The target is RNA polymerase subunit sigma-70 from Thomasclavelia ramosa.

Target sequence: MRIPKKNLTAEQSRIREDLENQLKYKGLDGKYFQDLVEDYIFLLVKKDTLQEDIDENGVRITTYNSKGLPIEKKNESYDLLLKYNQQMIKILEYLGIKPSENTVSGGSDDEL

Starting nanobody, numbered sequentially along its chain: EVQLVESGGGLVQAGGSLRLSCVASGIDVGLNAMAWYRQPPGNERDWVATIVGGVTLYADSVKGRFTVSRDNAKNTLYLQMNSLEPEDTATYYCWDVDTGIWGQGTLVTVSS

In silico complex, binder last:
């Protein structure tokens, strides 16, 4: 079930590492916590793909009928994007991981 | 070439059950994000359920009544529909979210 690092972007890989480090800090080292992190990352990978589709094609897309005339329809990728976000938030809540409000020093490291 | 073939639709009385199948070729239903959508007569296509990695997601209107699952050995996606009501009448579509390919649909009619 673990996604190979070669199949993750650098950002996706850093997010997985950060989540795993937060679990380690909390002493949560069970298999089911690791499986929840992998569920989160799987959703993140698929969400990023959906976002790219929306960026290229928009919320409504044009297809063509058999006569070559344009037909506009809803891009289902937008619907799923919202649902993936909601589930990802639920996973973080279940893991007890909250965004840090003290990221001031963390952000300074990346400016170099 | 990716192909999705739905089956299992038909006429059923309210309160009844049906199981829809979606046999896939050209993809791996265990690795791809897979979804069920439905299009009621004269209406837009609505999201029903998604299975992605170890996660299943459901529209509120079907939660508790419908179950999405898959059999990786048969490369088949399922939708178990229980406690059917007339408003569940629709053409049901299997969708491979990763490739954007839709099946041809299978009609479900729920009589009162």
């Amino acid at each position: 079930m673990r996604i190979p690092k070669k199949n993750l972007t650098a950002e996706q890989s850093r997010i997985r590492e950060d989540l795993e480090n937060q679990l380690k800090y909390k002493g949560l080292d069970g298999k089911y916590f690791q499986d929840l992190v992998e569920d989160y990352i799987f959703l993140l990978v698929k969400k990023d793909t959906l976002q790219e589709d929306i960026d290229e094609n928009g919320v409504r897309i044009t297809t063509y009928n058999s006569k070559g005339l344009p037909i506009e329809k809803k891009n289902e990728s937008y619907d799923l994007l919202l649902k993936y976000n909601q589930q990802m938030i639920k996973i973080l809540e279940y893991l007890g991981i909250k965004p840090s409000e003290n990221t001031v020093s963390g952000g300074s490291d990346d400016e170099l | 070439e990716v192909q999705l073939v739905e089956s299992g639709g038909g006429l059923v009385q309210a309160g009844g059950s049906l199981r829809l199948s979606c046999v896939a070729s050209g993809i791996d239903v265990g690795l791809n994000a897979m979804a069920w959508y439905r299009q009621p007569p004269g209406n837009e296509r609505d999201w029903v359920a998604t299975i992605v990695g170890g996660v299943t997601l459901y529209a509120d209107s079907v939660k508790g009544r419908f179950t999405v699952s898959r059999d990786n050995a048969k490369n088949t996606l399922y939708l178990q529909m229980n406690s059917l009501e007339p408003e569940d009448t629709a053409t049901y579509y299997c969708w491979d979210v990763d490739t954007g390919i839709w099946g041809q649909g299978t009609l479900v009619t729920v009589s009162s």

Every structure and outcome here is computed, with nothing measured in a lab.

Round 1. The binder's Leu31 makes a backbone hydrogen bond to target Lys46, and its Ala33 rests against the same lysine. Does Leu31Tyr/Ala33Tyr, in CDR1, make this binder stickier?

Prediction: No, far less sticky. The variant cannot be placed reliably on the target. Two added aromatic rings may crowd the area around Lys46.

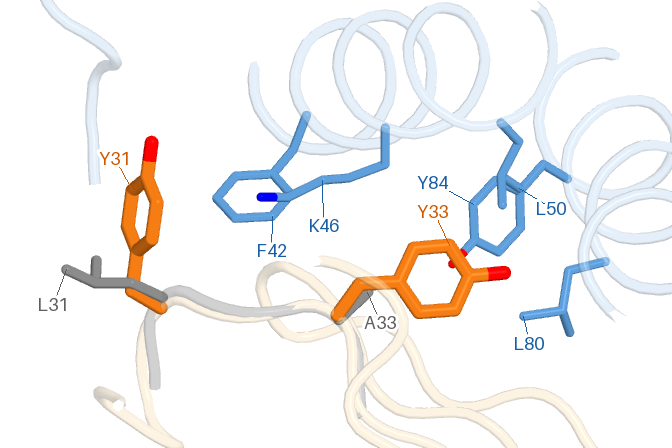
Leu31Tyr/Ala33Tyr laid onto the earlier pose, with old side chains gray, new ones orange, and target residues including Lys46 and Tyr84 blue. The close-ups each come from a single predicted structure, whose polar contacts are dashed; only those that persist from model to model count as bonds in the text.

Round 2. Binder Ala33 touches target Lys46, while Trp95 in CDR3 lies against target Glu76 and Leu80. How does binding fare with Ala33Asp/Trp95Leu?

Prediction: Severely impaired binding. No dependable complex emerges. Burying a charge, losing the broad ring, or both could be responsible.

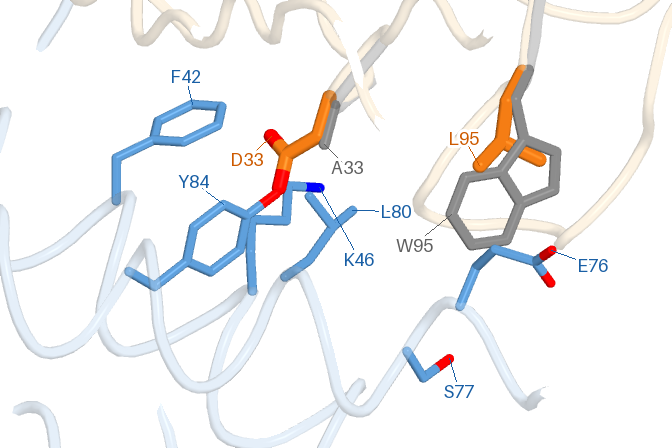
Ala33Asp/Trp95Leu on the earlier pose, with target Lys46, Glu76 and Leu80.

Round 3. Thr50 in CDR2 meets target Tyr84, and Val97 in CDR3 meets target Leu80. Is Thr50Leu/Val97Trp worth pursuing?

Prediction: No, it is expected to bind far worse. Its placement is uncertain, perhaps because the larger side chains do not fit against this target helix.

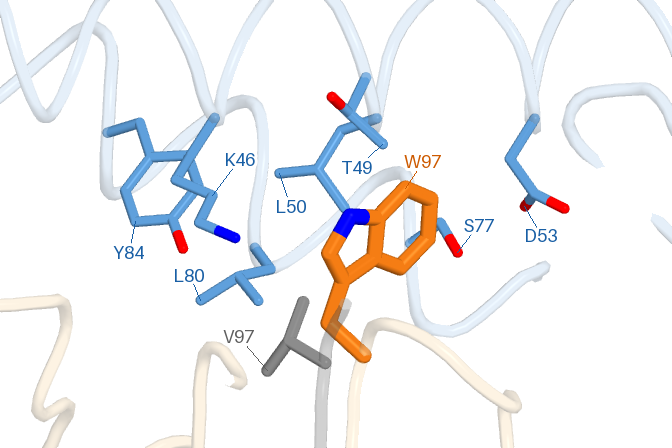
Val97Trp with target Leu50, Leu80 and Tyr84.

Round 4. In CDR2, Gly54 grazes target Asp39, and Leu57 lies against target Tyr84 and Gln87. True or false: Gly54Asn/Leu57Met strengthens binding?

Prediction: True, modelled binding improves, and both replacements are kept. Asn54 only brushes target Met1 and Asp39, while Met57 keeps leucine's partners and adds target Lys83. Flexible methionine may follow the helix better, though this round cannot separate the two changes.

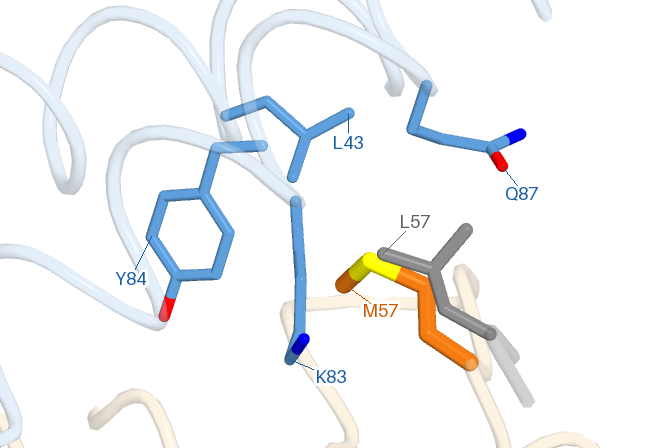
Leu57Met with target Lys83, Tyr84 and Gln87.

Round 5. Binder Ala33 and CDR3's Asp98 both touch target Lys46, the aspartate forming a salt bridge. Relative to the best design so far, would Ala33Phe/Asp98Trp raise or lower binding?

Prediction: Lower it sharply, most likely. No convincing bound arrangement appears. The pair removes a charge partner for Lys46 and probably crowds it too.

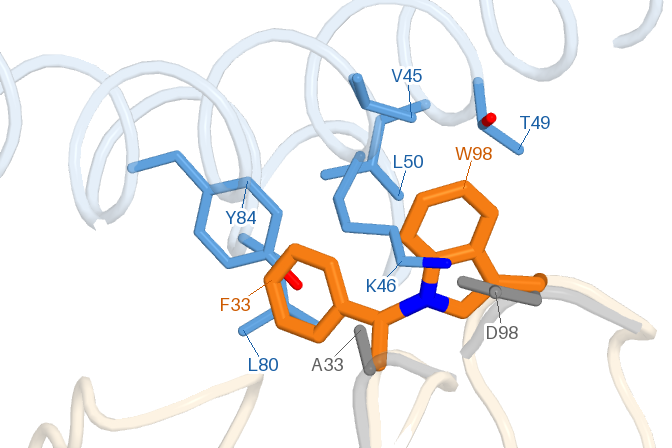
Ala33Phe/Asp98Trp on the earlier pose, with target Lys46, Thr49 and Tyr84.

Round 6. Gly100 in CDR3 has no consistent contact with the target. Does Gly100Lys bring stronger binding than the best design so far?

Prediction: Yes, stronger binding is expected, and Lys100 stays. It reaches target Asp53, where a long, positive side chain plausibly suits the acidic surface.

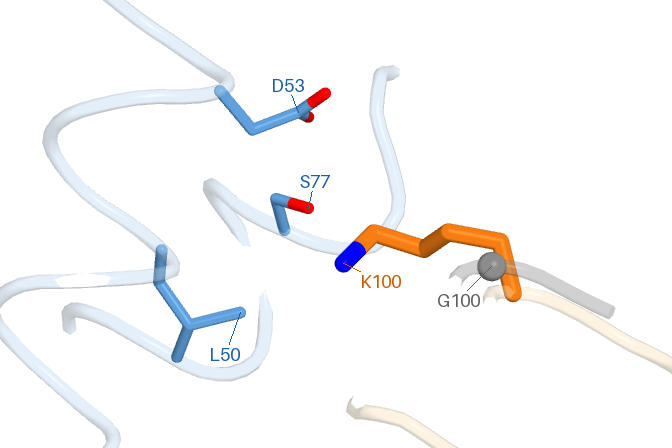
Gly100Lys with target Leu50, Asp53 and Ser77.

Round 7. In CDR1, Gly30 skims target Phe42 and Ala33 sits against target Lys46. Does Gly30Glu/Ala33Gln make the binder stickier?

Prediction: Yes, stickier, and both are carried forward. Glu30 finds no steady partner, but Gln33 contacts target Lys46 and Tyr84 and hydrogen-bonds to Thr49 and Tyr84. These bonds may explain the gain, although neither replacement is tested alone. Elsewhere, binder Lys100 gains a salt bridge to target Asp53, binder Asp98 loses its packing against Lys46 but keeps the salt bridge, and binder Lys63 nears the like-charged target Lys90.

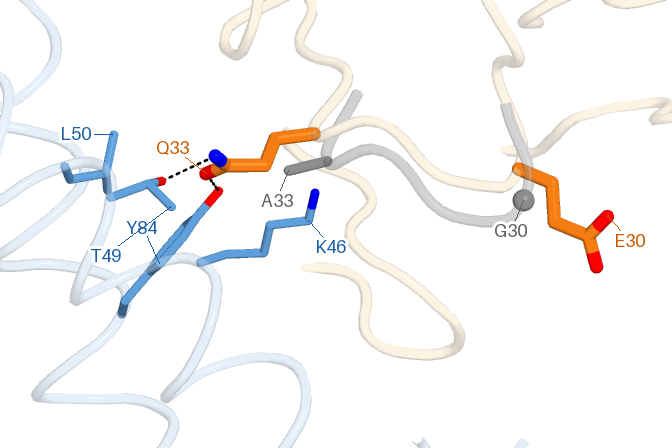
Gly30Glu/Ala33Gln with target Lys46, Thr49 and Tyr84.

Round 8. Binder Trp95 now leans on target Glu76. What is the binding outcome of Trp95Met?

Prediction: Improved binding, making this the best design so far. Met95 still touches Glu76, and binder Lys100 gains a hydrogen bond to target Asn75. A slimmer side chain may let CDR3 settle more comfortably.

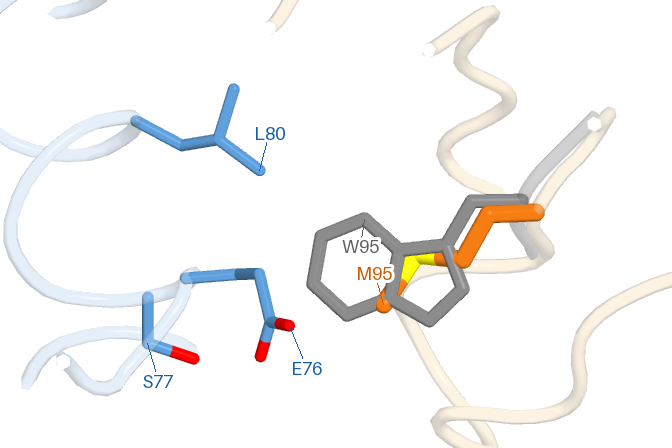
Trp95Met with target Glu76, Ser77 and Leu80.

Round 9. Binder Val97 presses against target Leu80. Is Val97Gly worth pursuing?

Prediction: No, computed binding is far worse. Gly97 scarcely reaches target Leu50 and Leu80, binder Gln33 loses its hydrogen bond to target Thr49, and binder Arg45 approaches the similarly positive target Lys73. Removing valine probably leaves a hydrophobic gap and loosens the loop.

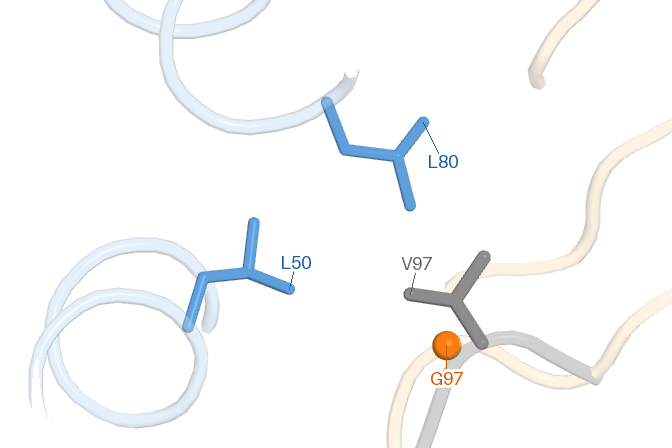
Val97Gly with target Leu50 and Leu80.

Round 10. In CDR2, Thr50 touches target Tyr84, and Val52 nestles among target Phe42, Leu43, Lys46 and Tyr84. True or false: Thr50Val/Val52Tyr strengthens binding?

Prediction: False; modelled binding gets much weaker. The variant has no reliable pose. Tyrosine may overfill valine's pocket, and losing the threonine hydroxyl could also matter.

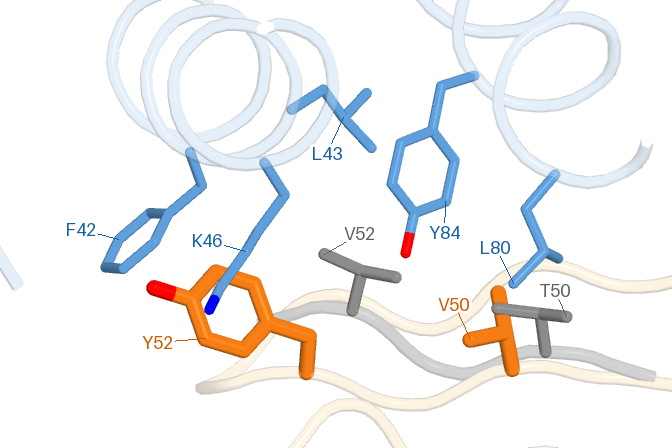
Thr50Val/Val52Tyr with target Phe42, Leu43, Lys46 and Tyr84.

Round 11. Binder Val52 occupies that same pocket, and binder Asp98 pairs with target Lys46. Would Val52Phe/Asp98Gln be expected to raise or lower binding?

Prediction: Lower it, most likely by a wide margin. The complex is too uncertain to read contacts from. An oversized ring and the missing negative charge are both plausible causes.

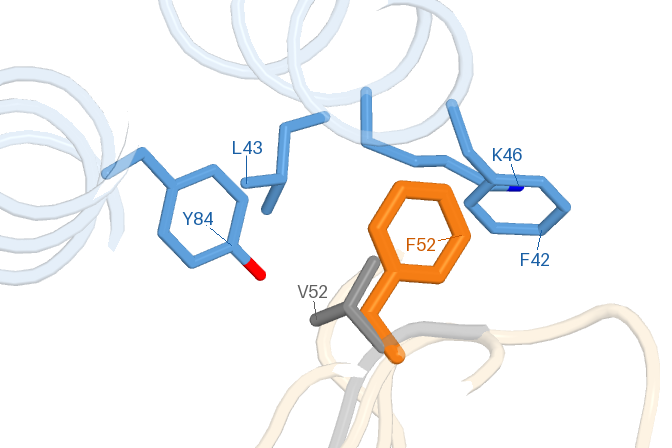
Val52Phe on the earlier pose, with target Phe42, Leu43, Lys46 and Tyr84.

Round 12. Binder Asn54 lightly touches target Met1 and Asp39, while binder Asp98 bridges to target Lys46. Does Asn54Tyr/Asp98Glu bring stronger binding than the best design so far?

Prediction: No, binding is expected to weaken. Tyr54 rests on Met1 and Glu98 retains the salt bridge, so the contacts do not explain the loss.

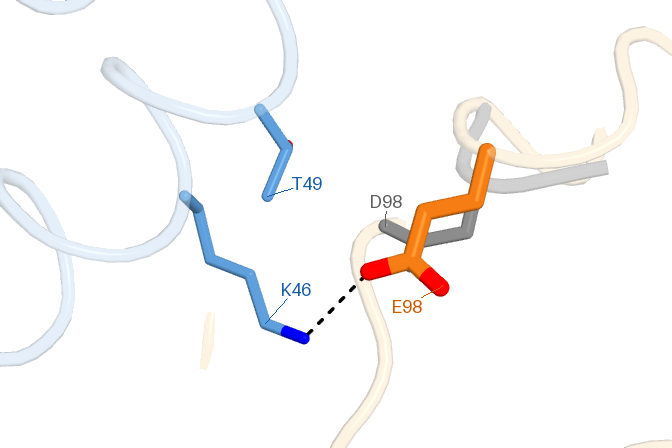
Asp98Glu with target Lys46 and Thr49.

Round 13. Binder Asn54 remains just within reach of target Met1 and Asp39. Does Asn54Gly, restoring the starting residue, make the binder stickier?

Prediction: No, about equally sticky, so Asn54 stays. Gly54 merely grazes Asp39. Asparagine seems to add little, which suggests that Leu57Met supplies the gain in round 4.

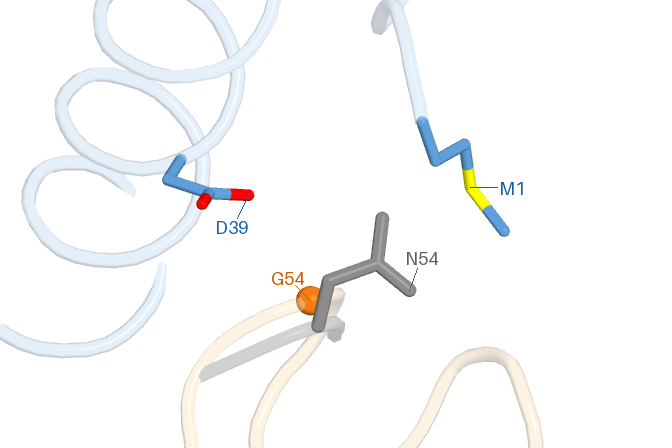
Asn54Gly with target Met1 and Asp39.

Round 14. Binder Leu31 hydrogen-bonds through its backbone to target Lys46, and binder Thr50 contacts target Tyr84. How does binding respond to Leu31Gln/Thr50His?

Prediction: Impaired binding. Gln31 keeps the backbone bond, while His50 touches target Leu80 and Tyr84 and hydrogen-bonds to the latter. The added contacts do not account for the decline; burying a larger polar ring may cost more than it returns.

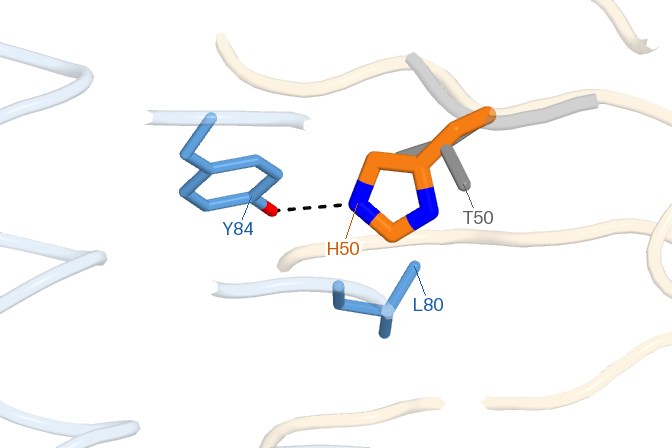
Thr50His with target Leu80 and Tyr84.

Round 15. Binder Asn54 makes only glancing contact with target Met1 and Asp39. Is Asn54Val worth pursuing?

Prediction: No, it is modelled to bind far worse. Val54 still brushes Asp39, so contacts say little. The loop may need a backbone shape that glycine and asparagine adopt readily but branched valine, and perhaps tyrosine, resists.

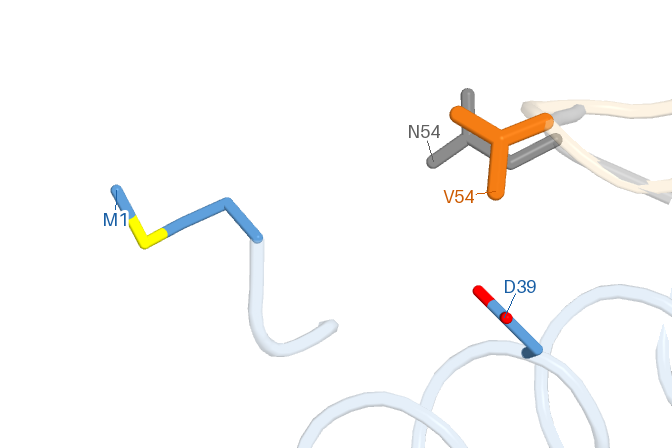
Asn54Val with target Met1 and Asp39.

Round 16. Binder Leu31 holds target Lys46 through a backbone hydrogen bond. True or false: Leu31Ile strengthens binding?

Prediction: False; computed binding is essentially unchanged, and Leu31 stays. Ile31 preserves the bond, and binder Glu30 now touches target Met1. A backbone contact probably cares little which of these similar side chains is present.

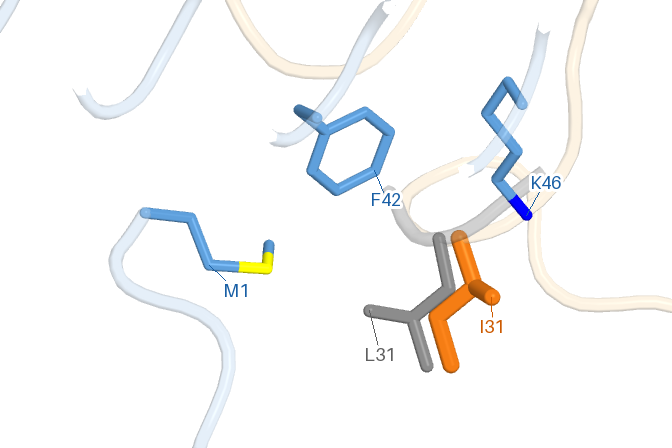
Leu31Ile with target Met1, Phe42 and Lys46.

The best design overall carries Gly30Glu/Ala33Gln/Gly54Asn/Leu57Met/Trp95Met/Gly100Lys. It has a confidently modelled interface and is predicted to bind far better than the starting nanobody.

Its sequence: EVQLVESGGGLVQAGGSLRLSCVASGIDVELNQMAWYRQPPGNERDWVATIVGNVTMYADSVKGRFTVSRDNAKNTLYLQMNSLEPEDTATYYCMDVDTKIWGQGTLVTVSS

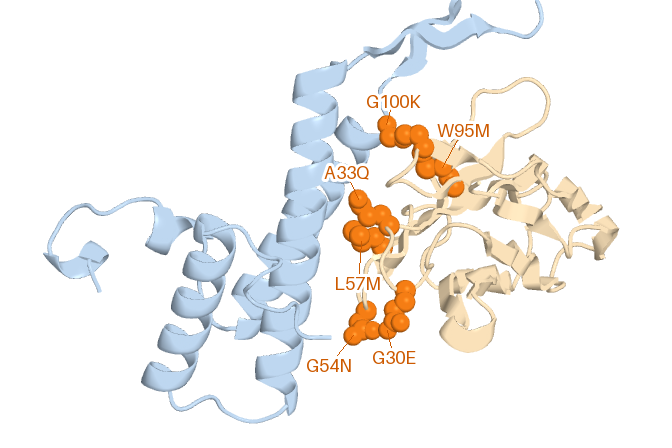
The whole final complex, with the target pale blue, the binder pale orange and side chains that differ from the start as orange spheres.

What does this target want from a binder?

The predictions favor compact side chains against its helices: binder Val52 among target Phe42, Leu43, Lys46 and Tyr84, Thr50 beside target Tyr84, and Val97 on target Leu80. Flexible methionines suit binder positions 57 and 95, while Val55 and the framework's Tyr37, Trp47 and Trp102 supply further packing, untested by replacement.

They also favor well-placed polar partners. Binder Gln33 hydrogen-bonds to target Thr49 and Tyr84, and binder Asp98 and the backbone at position 31 hold target Lys46. In the final design, binder Lys100 forms salt bridges with target Asp53 and Glu76 and hydrogen bonds with Asn75 and Ser77.

The clearest things to avoid in the binder are glycine at 97 and valine at 54. The predictions also disfavor aromatic rings at 33 or 52 and the replacements tried for Thr50 and Asp98, though that evidence comes entirely from paired changes.